Editing a nanobody against a DUF86 domain-containing protein

The target is a DUF86 domain-containing protein from Gracilimonas: MKPESRDVERINHIYEAILAIQSFTDNVSEIEFRESALIQSAVIRQFEILGEAASKVTEITKEKYPEVEWRVIKDFRNLLIYEYFRIEVTEIWYSIQYDIPDLKRKIESIRSV

The starting nanobody, numbered sequentially along its chain, is: DVQLVESGGGSVQAGGSLRLSCAASGRTDSIKAMAWFRQAPGKEREFVVAIARSNGITSYADSVKGRFTISVDNAKDTVYLQMNSLKPEDTAVYYCAAVAKPRGTSSYYIYWGLGTQVTVSS

This is the structural model for those sequences.
């Protein structure tokens, strides 16, 4: 099995993580998110899964879809894993509100091919 | 307004299984999500798993994925944690948590149980 043949699975894992992030935060205000260790933890784990899957996507696939910010996704995952006490909850909230819907659209475009 | 009671903790040999339960009572209709956390001696409390009430989507910590399974009995307002292939590092107090709205408020709050001890010996 060629390495890039597993990229469909990795793309699907990215998509599933996006949906989970949105599910845990649906109808949740920023204040509620900031005060909920449960929602924060569930979401952070999904960002870690998303970034791990993105990091395993092959360079062949990354070159086909340069509109996806593959390095930014990886860097955010590394921040969450190695420097989580430095991350501001507001940065995670911003990513949920603005970065996640944008990434969802791009991932949906890949999956429809 | 939500009370959480854990049960099912105990001692088991490595490789064994345990099933934890968390019964919710009070204003349970407002629960958005439930979760398990755990705290080992001398460590900070860490996330284990969460489940969204609306659609059953789950979020597992990497250290337990494939070994632990969360499930829900909505008729009893109870969540379960099936723990298989237990390791000594799973030894901790396991806490149930829920995100729900208190009576008379429109905001979500987090509620915690008192915890149940799980001990896995090598």
């Amino acid at each position: 099995m060629k390495p890039e043949s597993r990229d469909v699975e990795r793309i699907n894992h990215i998509y599933e993580a996006i949906l989970a992030i949105q599910s845990f935060t649906d109808n949740v205000s920023e204040i509620e998110f900031r005060e909920s260790a449960l929602i924060q933890s569930a979401v952070i784990r999904q960002f870690e899964i998303l970034g791990e899957a993105a990091s395993k996507v092959t360079e062949i696939t990354k070159e086909k879809y340069p509109e996806v910010e593959w390095r930014v996704i990886k860097d955010f995952r590394n921040l969450l894993i190695y420097e989580y006490f430095r991350i501001e909850v507001t940065e995670i909230w911003y990513s949920i509100q603005y970065d996640i819907p944008d990434l969802k659209r791009k991932i949906e475009s890949i999956r429809s091919v | 307004d939500v009370q959480l009671v854990e049960s099912g903790g105990g001692s088991v040999q490595a490789g064994g299984s345990l099933r934890l339960s968390c019964a919710a009572s009070g204003r349970t209709d407002s629960i958005k999500a439930m979760a398990w956390f755990r705290q080992a001696p001398g460590k900070e409390r860490e996330f284990v798993v969460a489940i969204a009430r609306s659609n059953g989507i789950t979020s597992y910590a990497d250290s337990v994925k494939g070994r632990f399974t969360i499930s829900v009995d909505n008729a009893k307002d109870t969540v379960y944690l099936q723990m298989n292939s237990l390791k000594p590092e799973d030894t901790a107090v396991y806490y149930c948590a829920a995100v729900a709205k208190p009576r008379g408020t429109s905001s979500y709050y987090i509620y915690w149980g008192l915890g149940t001890q799980v001990t896995v010996s090598s």

All structures and changes in binding described here come from computation, not from measurement.

What happens when the binder's CDR1 takes the edit Met34 to Val? The template, meaning the best design so far, is the starting nanobody. It has no reliably modelled position on the target, so what Met34 or any of its other residues touches is unknown.

Prediction: Computed binding goes down. The variant, with its shorter, branched side chain, cannot be placed reliably either, so no contact explains the loss. The edit is dropped.

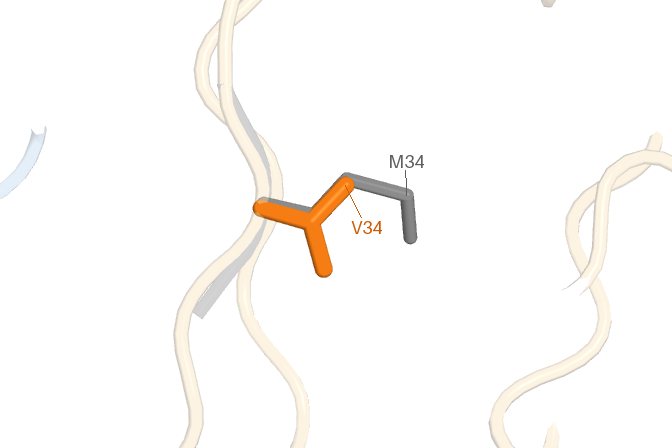
Met34 to Val, old side chain gray and new orange, with the old binder overlaid on the new pose and no target residue (blue in close-ups) near enough to draw. Only one of the repeated predictions is pictured each time, with dashes for its possible hydrogen bonds; the discussion ignores those that don't recur across predictions.

What about Ala33 to Ile and Ala35 to Val in CDR1, together with Ile110 to Val in CDR3?

Prediction: The combination is expected to be a weaker binder and is set aside. It adds bulk to CDR1 and trims CDR3, but its placement is uncertain and no single edit can be blamed.

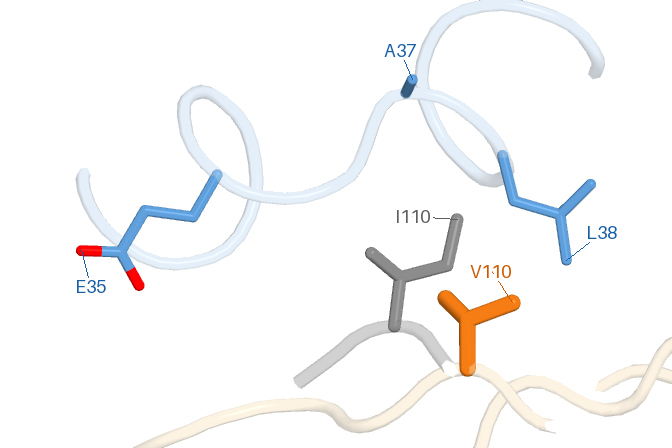
Ile110 to Val, with target Glu35, Ala37 and Leu38.

How does the binder respond to Ala35 to Lys alone, which replaces a methyl group with a long, positive side chain?

Prediction: The edit is computed to be unfavorable, and Ala35 stays. The position may have little room, though there is no trustworthy complex to check this against.

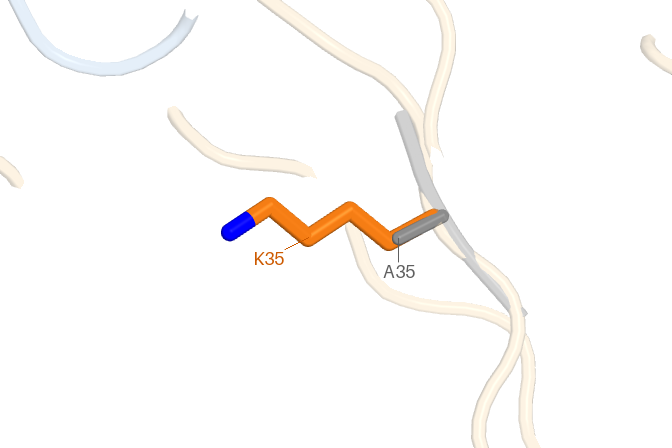
Ala35 to Lys in overlay, with no target residue close enough to show.

Does removing a positive charge from CDR1, through Lys32 to Val, change anything?

Prediction: This is predicted to be deleterious, so the template keeps its lysine. How the two proteins meet remains unclear, as does the cause.

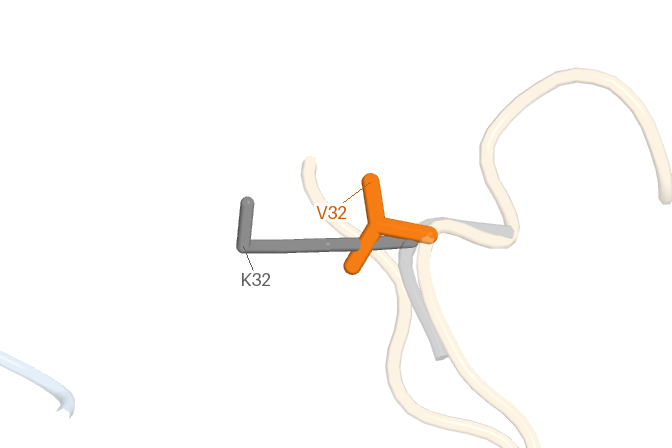
Lys32 to Val in overlay, with no target residue within drawing range.

In CDR2, what follows from Ser59 to Gly, which removes a small polar side chain?

Prediction: Computed binding falls, and serine is retained. Glycine loses a hydroxyl and loosens the backbone, but neither change can be tied to a contact.

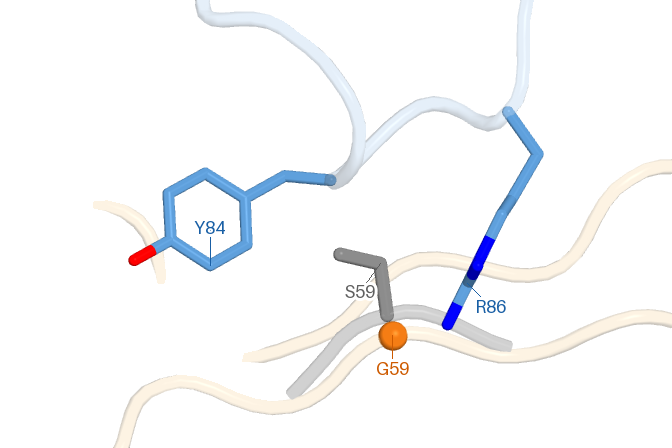
Ser59 to Gly in overlay, with target Tyr84 and Arg86.

What if Ile57 to Leu and Ser59 to Tyr in CDR2 are combined with Ser106 to Asn in CDR3?

Prediction: A weaker binder is expected, and none of the three is carried forward from this trial. Tyrosine is the biggest change in size, but the effects cannot be separated and the docking is unresolved.

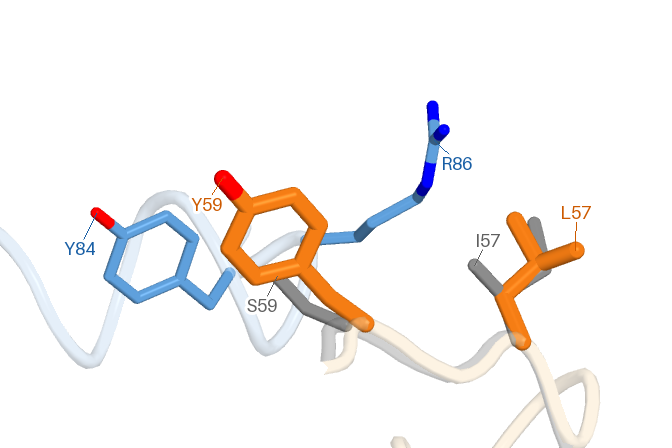
Ser59 to Tyr and Ile57 to Leu in overlay, with target Tyr84 and Arg86.

How does Ile57 to Arg fare, trading a hydrophobic CDR2 side chain for a charged one?

Prediction: The trade is computed to be unfavorable, for reasons the uncertain structure cannot supply. Ile57 remains.

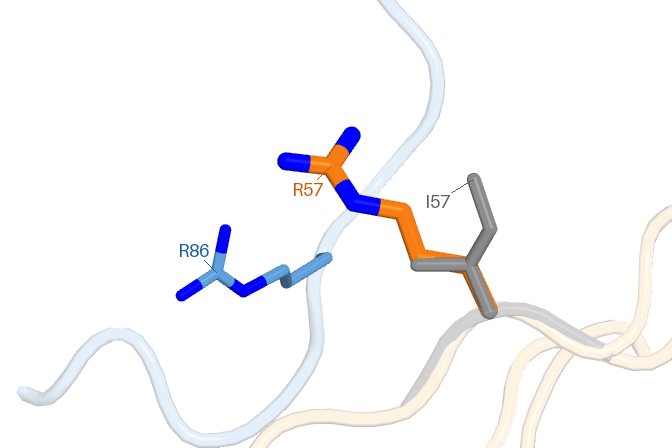
Ile57 to Arg in overlay, with target Arg86.

What does a large aromatic group do in CDR1, as in Ala33 to Trp?

Prediction: It is predicted to be deleterious and is discarded. Tryptophan may be hard to accommodate here, but without a settled binding position that is a guess.

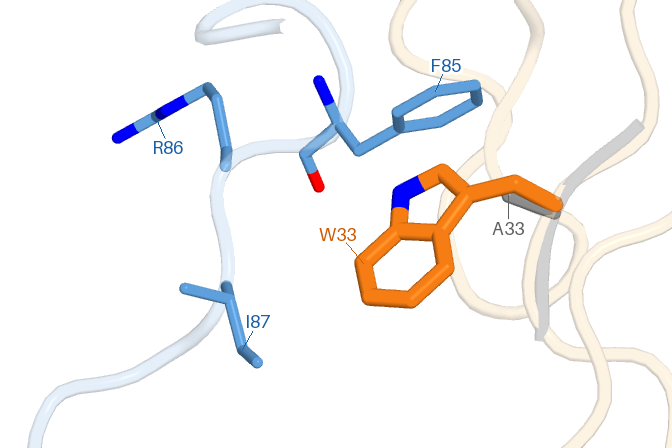
Ala33 to Trp in overlay, with target Phe85, Arg86 and Ile87.

And Lys32 to Arg, which keeps this CDR1 charge while changing its shape?

Prediction: Computed binding drops, with no dependable contacts to inspect, and Lys32 stays. Since valine and arginine both trail lysine, charge alone seems not to account for the preference.

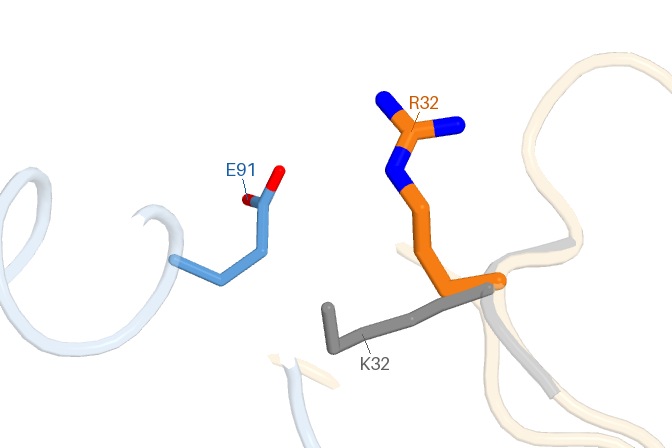
Lys32 to Arg in overlay, with target Glu91.

In CDR3, what is the effect of Tyr108 to Asp, an aromatic ring exchanged for a short acid?

Prediction: The variant is expected to be a weaker binder, leaving the template unchanged. Its orientation on the target is too doubtful to suggest why.

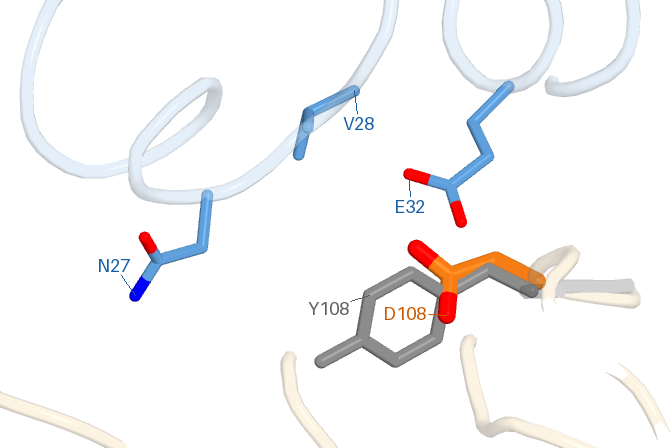
Tyr108 to Asp, with target Asn27, Val28 and Glu32.

What happens if CDR2 loses only a hydroxyl, through Ser59 to Ala?

Prediction: The edit is computed to be unfavorable and is not kept. Together with the glycine result, this hints that the hydroxyl is useful, although no partner for it can be assigned in this trial.

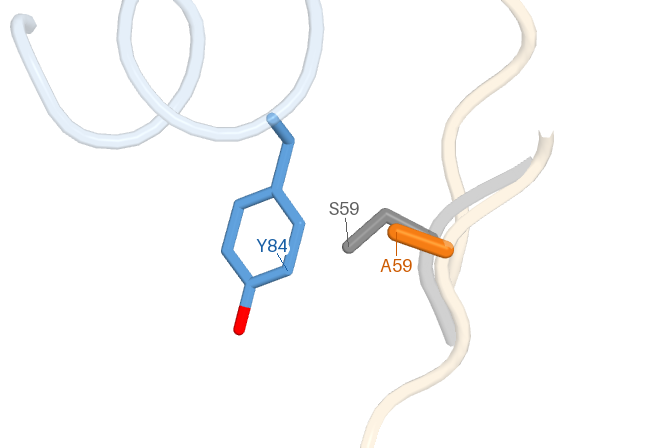
Ser59 to Ala in overlay, with target Tyr84.

How does CDR3 take Tyr108 to Pro?

Prediction: Computed binding goes down, so tyrosine stays. Proline restricts the backbone and removes its NH donor, either of which might matter, but the complex is too uncertain to tell.

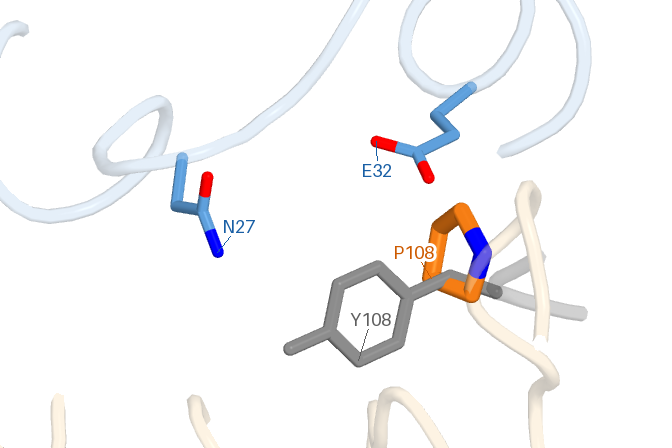
Tyr108 to Pro, with target Asn27 and Glu32.

What about Ala98 to Arg, placing a long, charged side chain at the base of CDR3?

Prediction: This is predicted to be deleterious and is rejected. No clear interface emerges, and crowding within the nanobody is only one possible cause.

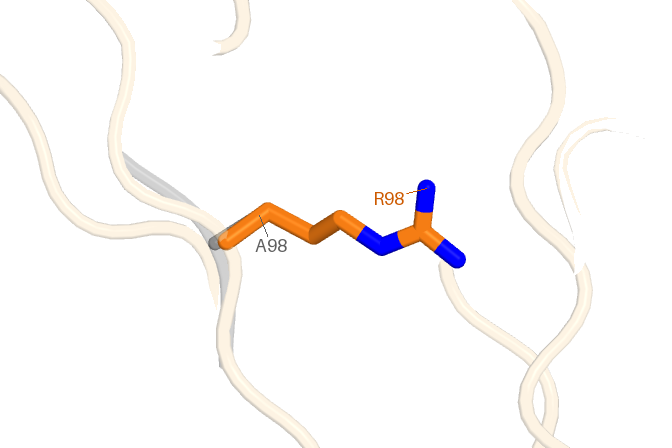
Ala98 to Arg in overlay, with no target residue near enough to appear.

One position earlier, what does Ala97 to His do?

Prediction: The added ring is expected to make a weaker binder, and Ala97 is kept. With the binding site undetermined, contacts offer no explanation.

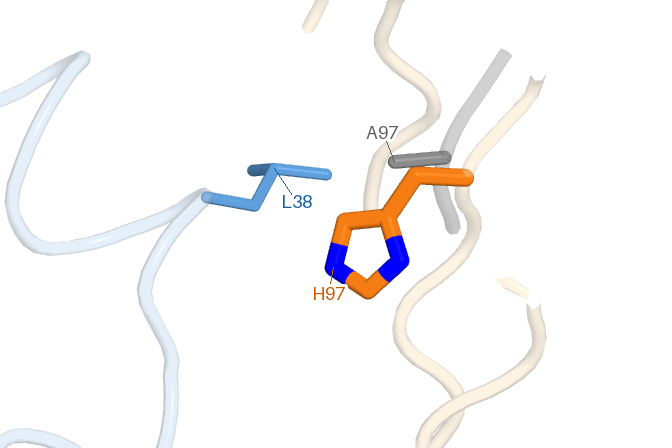
Ala97 to His, with target Leu38.

How does an amide compare with a hydroxyl in CDR2, as in Ser59 to Asn?

Prediction: Computed binding declines, and the placement stays ambiguous. The template keeps serine, whose combination of small size and a hydroxyl may be what glycine, alanine, asparagine and possibly tyrosine fail to match.

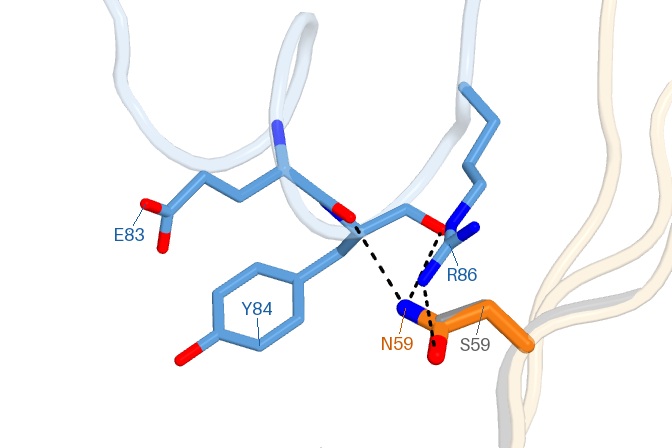
Ser59 to Asn in overlay, with target Glu83, Tyr84 and Arg86.

What comes of Tyr108 to Leu, exchanging the CDR3 ring for a branched aliphatic side chain?

Prediction: This design is expected to be a much stronger binder and becomes the template. The nanobody now has a credible position, with its Leu108 resting against target Val28 and Glu32. Leucine probably offers a nonpolar shape that suits the valine and the carbon stem of the glutamate. That reading fits the alternatives, since tyrosine is bulkier, aspartate would bring like charge near target Glu32, and proline constrains the loop.

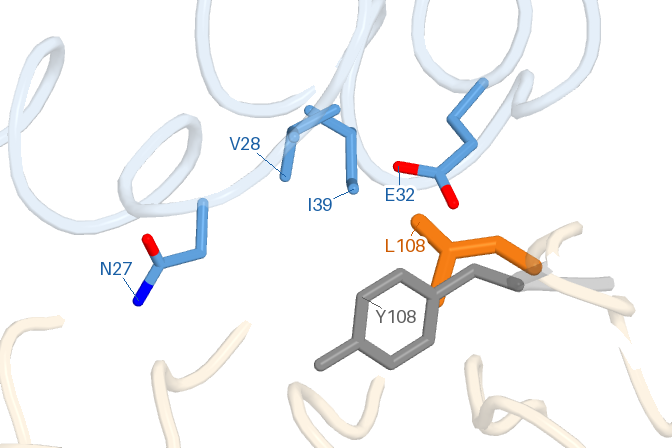
Tyr108 to Leu, with target Asn27, Val28, Glu32 and Ile39.

In this template, CDR3 residue Ile110 lies against target Ser36 and Ala37. What is the effect of Ile110 to Glu?

Prediction: Computed binding goes up sharply, and Glu110 joins Leu108 in the template. The glutamate still touches target Ser36, and now hydrogen bonds to it and to the backbone of target Ala37 and Leu38. Those two residues begin a helical stretch, where free NH groups typically welcome a negative charge, so the gain likely comes from capping the helix. Neither isoleucine nor the valine tried earlier can do that with its side chain. Elsewhere, binder Phe37 gains contact with target Ser41, and binder Lys101 gains a hydrogen bond to the backbone of target Asn27.

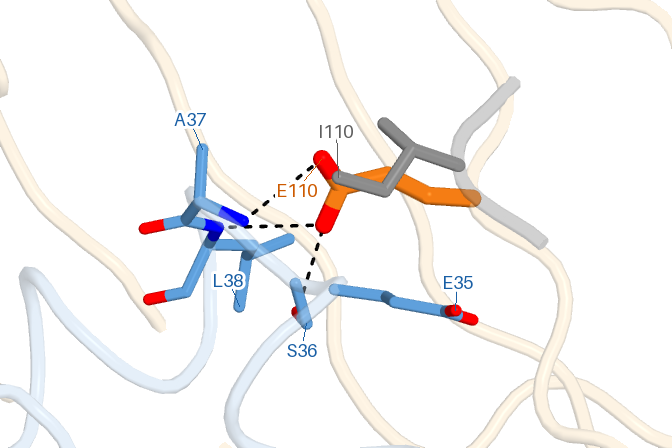
Ile110 to Glu, with target Glu35, Ser36, Ala37 and Leu38.

Binder Ala33 in CDR1 and Ala52 in CDR2 both touch target Phe24, while Ser106 in CDR3 only grazes target Glu32. What happens with Ala33 to His, Ala52 to Val and Ser106 to Asn together?

Prediction: The set is predicted to be beneficial, and all three enter the template. His33 hydrogen bonds to the backbone of target Phe24 and sits against that residue and target Ile39. Val52 contacts target Ser23 as well as Phe24, and Asn106 still only brushes target Glu32. Fuller packing around the phenylalanine and the new hydrogen bond are plausible reasons, but no edit is isolated. Isoleucine and tryptophan at position 33, and Asn106 itself, appeared in losing trials on a different template, so those are not direct comparisons.

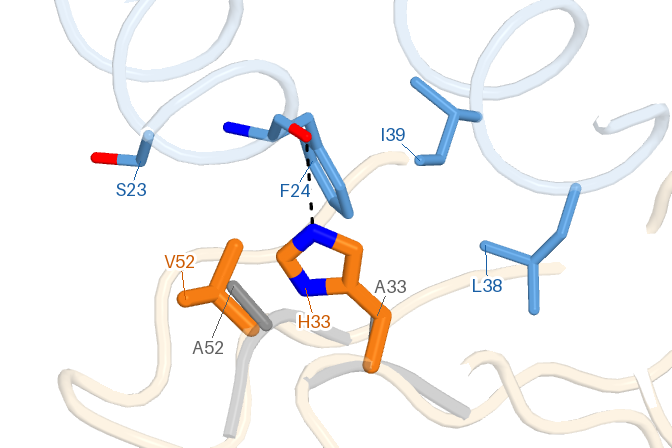
Ala33 to His and Ala52 to Val, with target Ser23, Phe24, Leu38 and Ile39.

The best design overall carries Ala33 to His, Ala52 to Val, Ser106 to Asn, Tyr108 to Leu and Ile110 to Glu. Its interface is modelled with confidence, and it is expected to be a far stronger binder than the start.

Its sequence is: DVQLVESGGGSVQAGGSLRLSCAASGRTDSIKHMAWFRQAPGKEREFVVAIVRSNGITSYADSVKGRFTISVDNAKDTVYLQMNSLKPEDTAVYYCAAVAKPRGTNSLYEYWGLGTQVTVSS

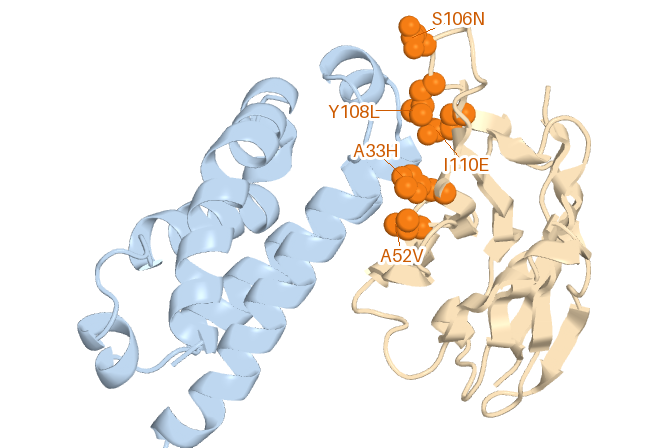
The whole final complex, with the target pale blue, the binder pale orange and the side chains that differ from the start as orange spheres.

For this target, the predictions most clearly favor two features in the binder's CDR3: an aliphatic leucine at 108 and a glutamate at 110. In the final model, Leu108 lies against target Glu32 and Ile39 and uses its backbone to hydrogen bond to that glutamate, while Glu110 engages target Ser36 and the helix backbone just beyond it. Around target Phe24, the predictions favor a ring that can hydrogen bond at binder position 33 and a compact hydrophobic residue at 52, though these were tested only as a group with Asn106.

Unchanged residues complete the modelled interface. Binder Ala35, Phe37 and Val99 cover target Leu38, and binder Phe47 meets target Ser41 and Ala42. Binder Ser59 hydrogen bonds to target Gln46 and the backbone of target Ala42, and binder Lys32 to the backbone of target Asp26. Salt bridges join binder Asp62 to target Arg45 and binder Lys101 to target Glu32.

The predictions favor keeping binder Lys32, Met34, Ile57 and Ser59, and avoiding tryptophan at 33, aspartate or proline at 108, and large polar or charged replacements for the alanines at 35, 97 and 98. These cautions all come from a template with no settled position on the target, so they may not hold equally in the final interface.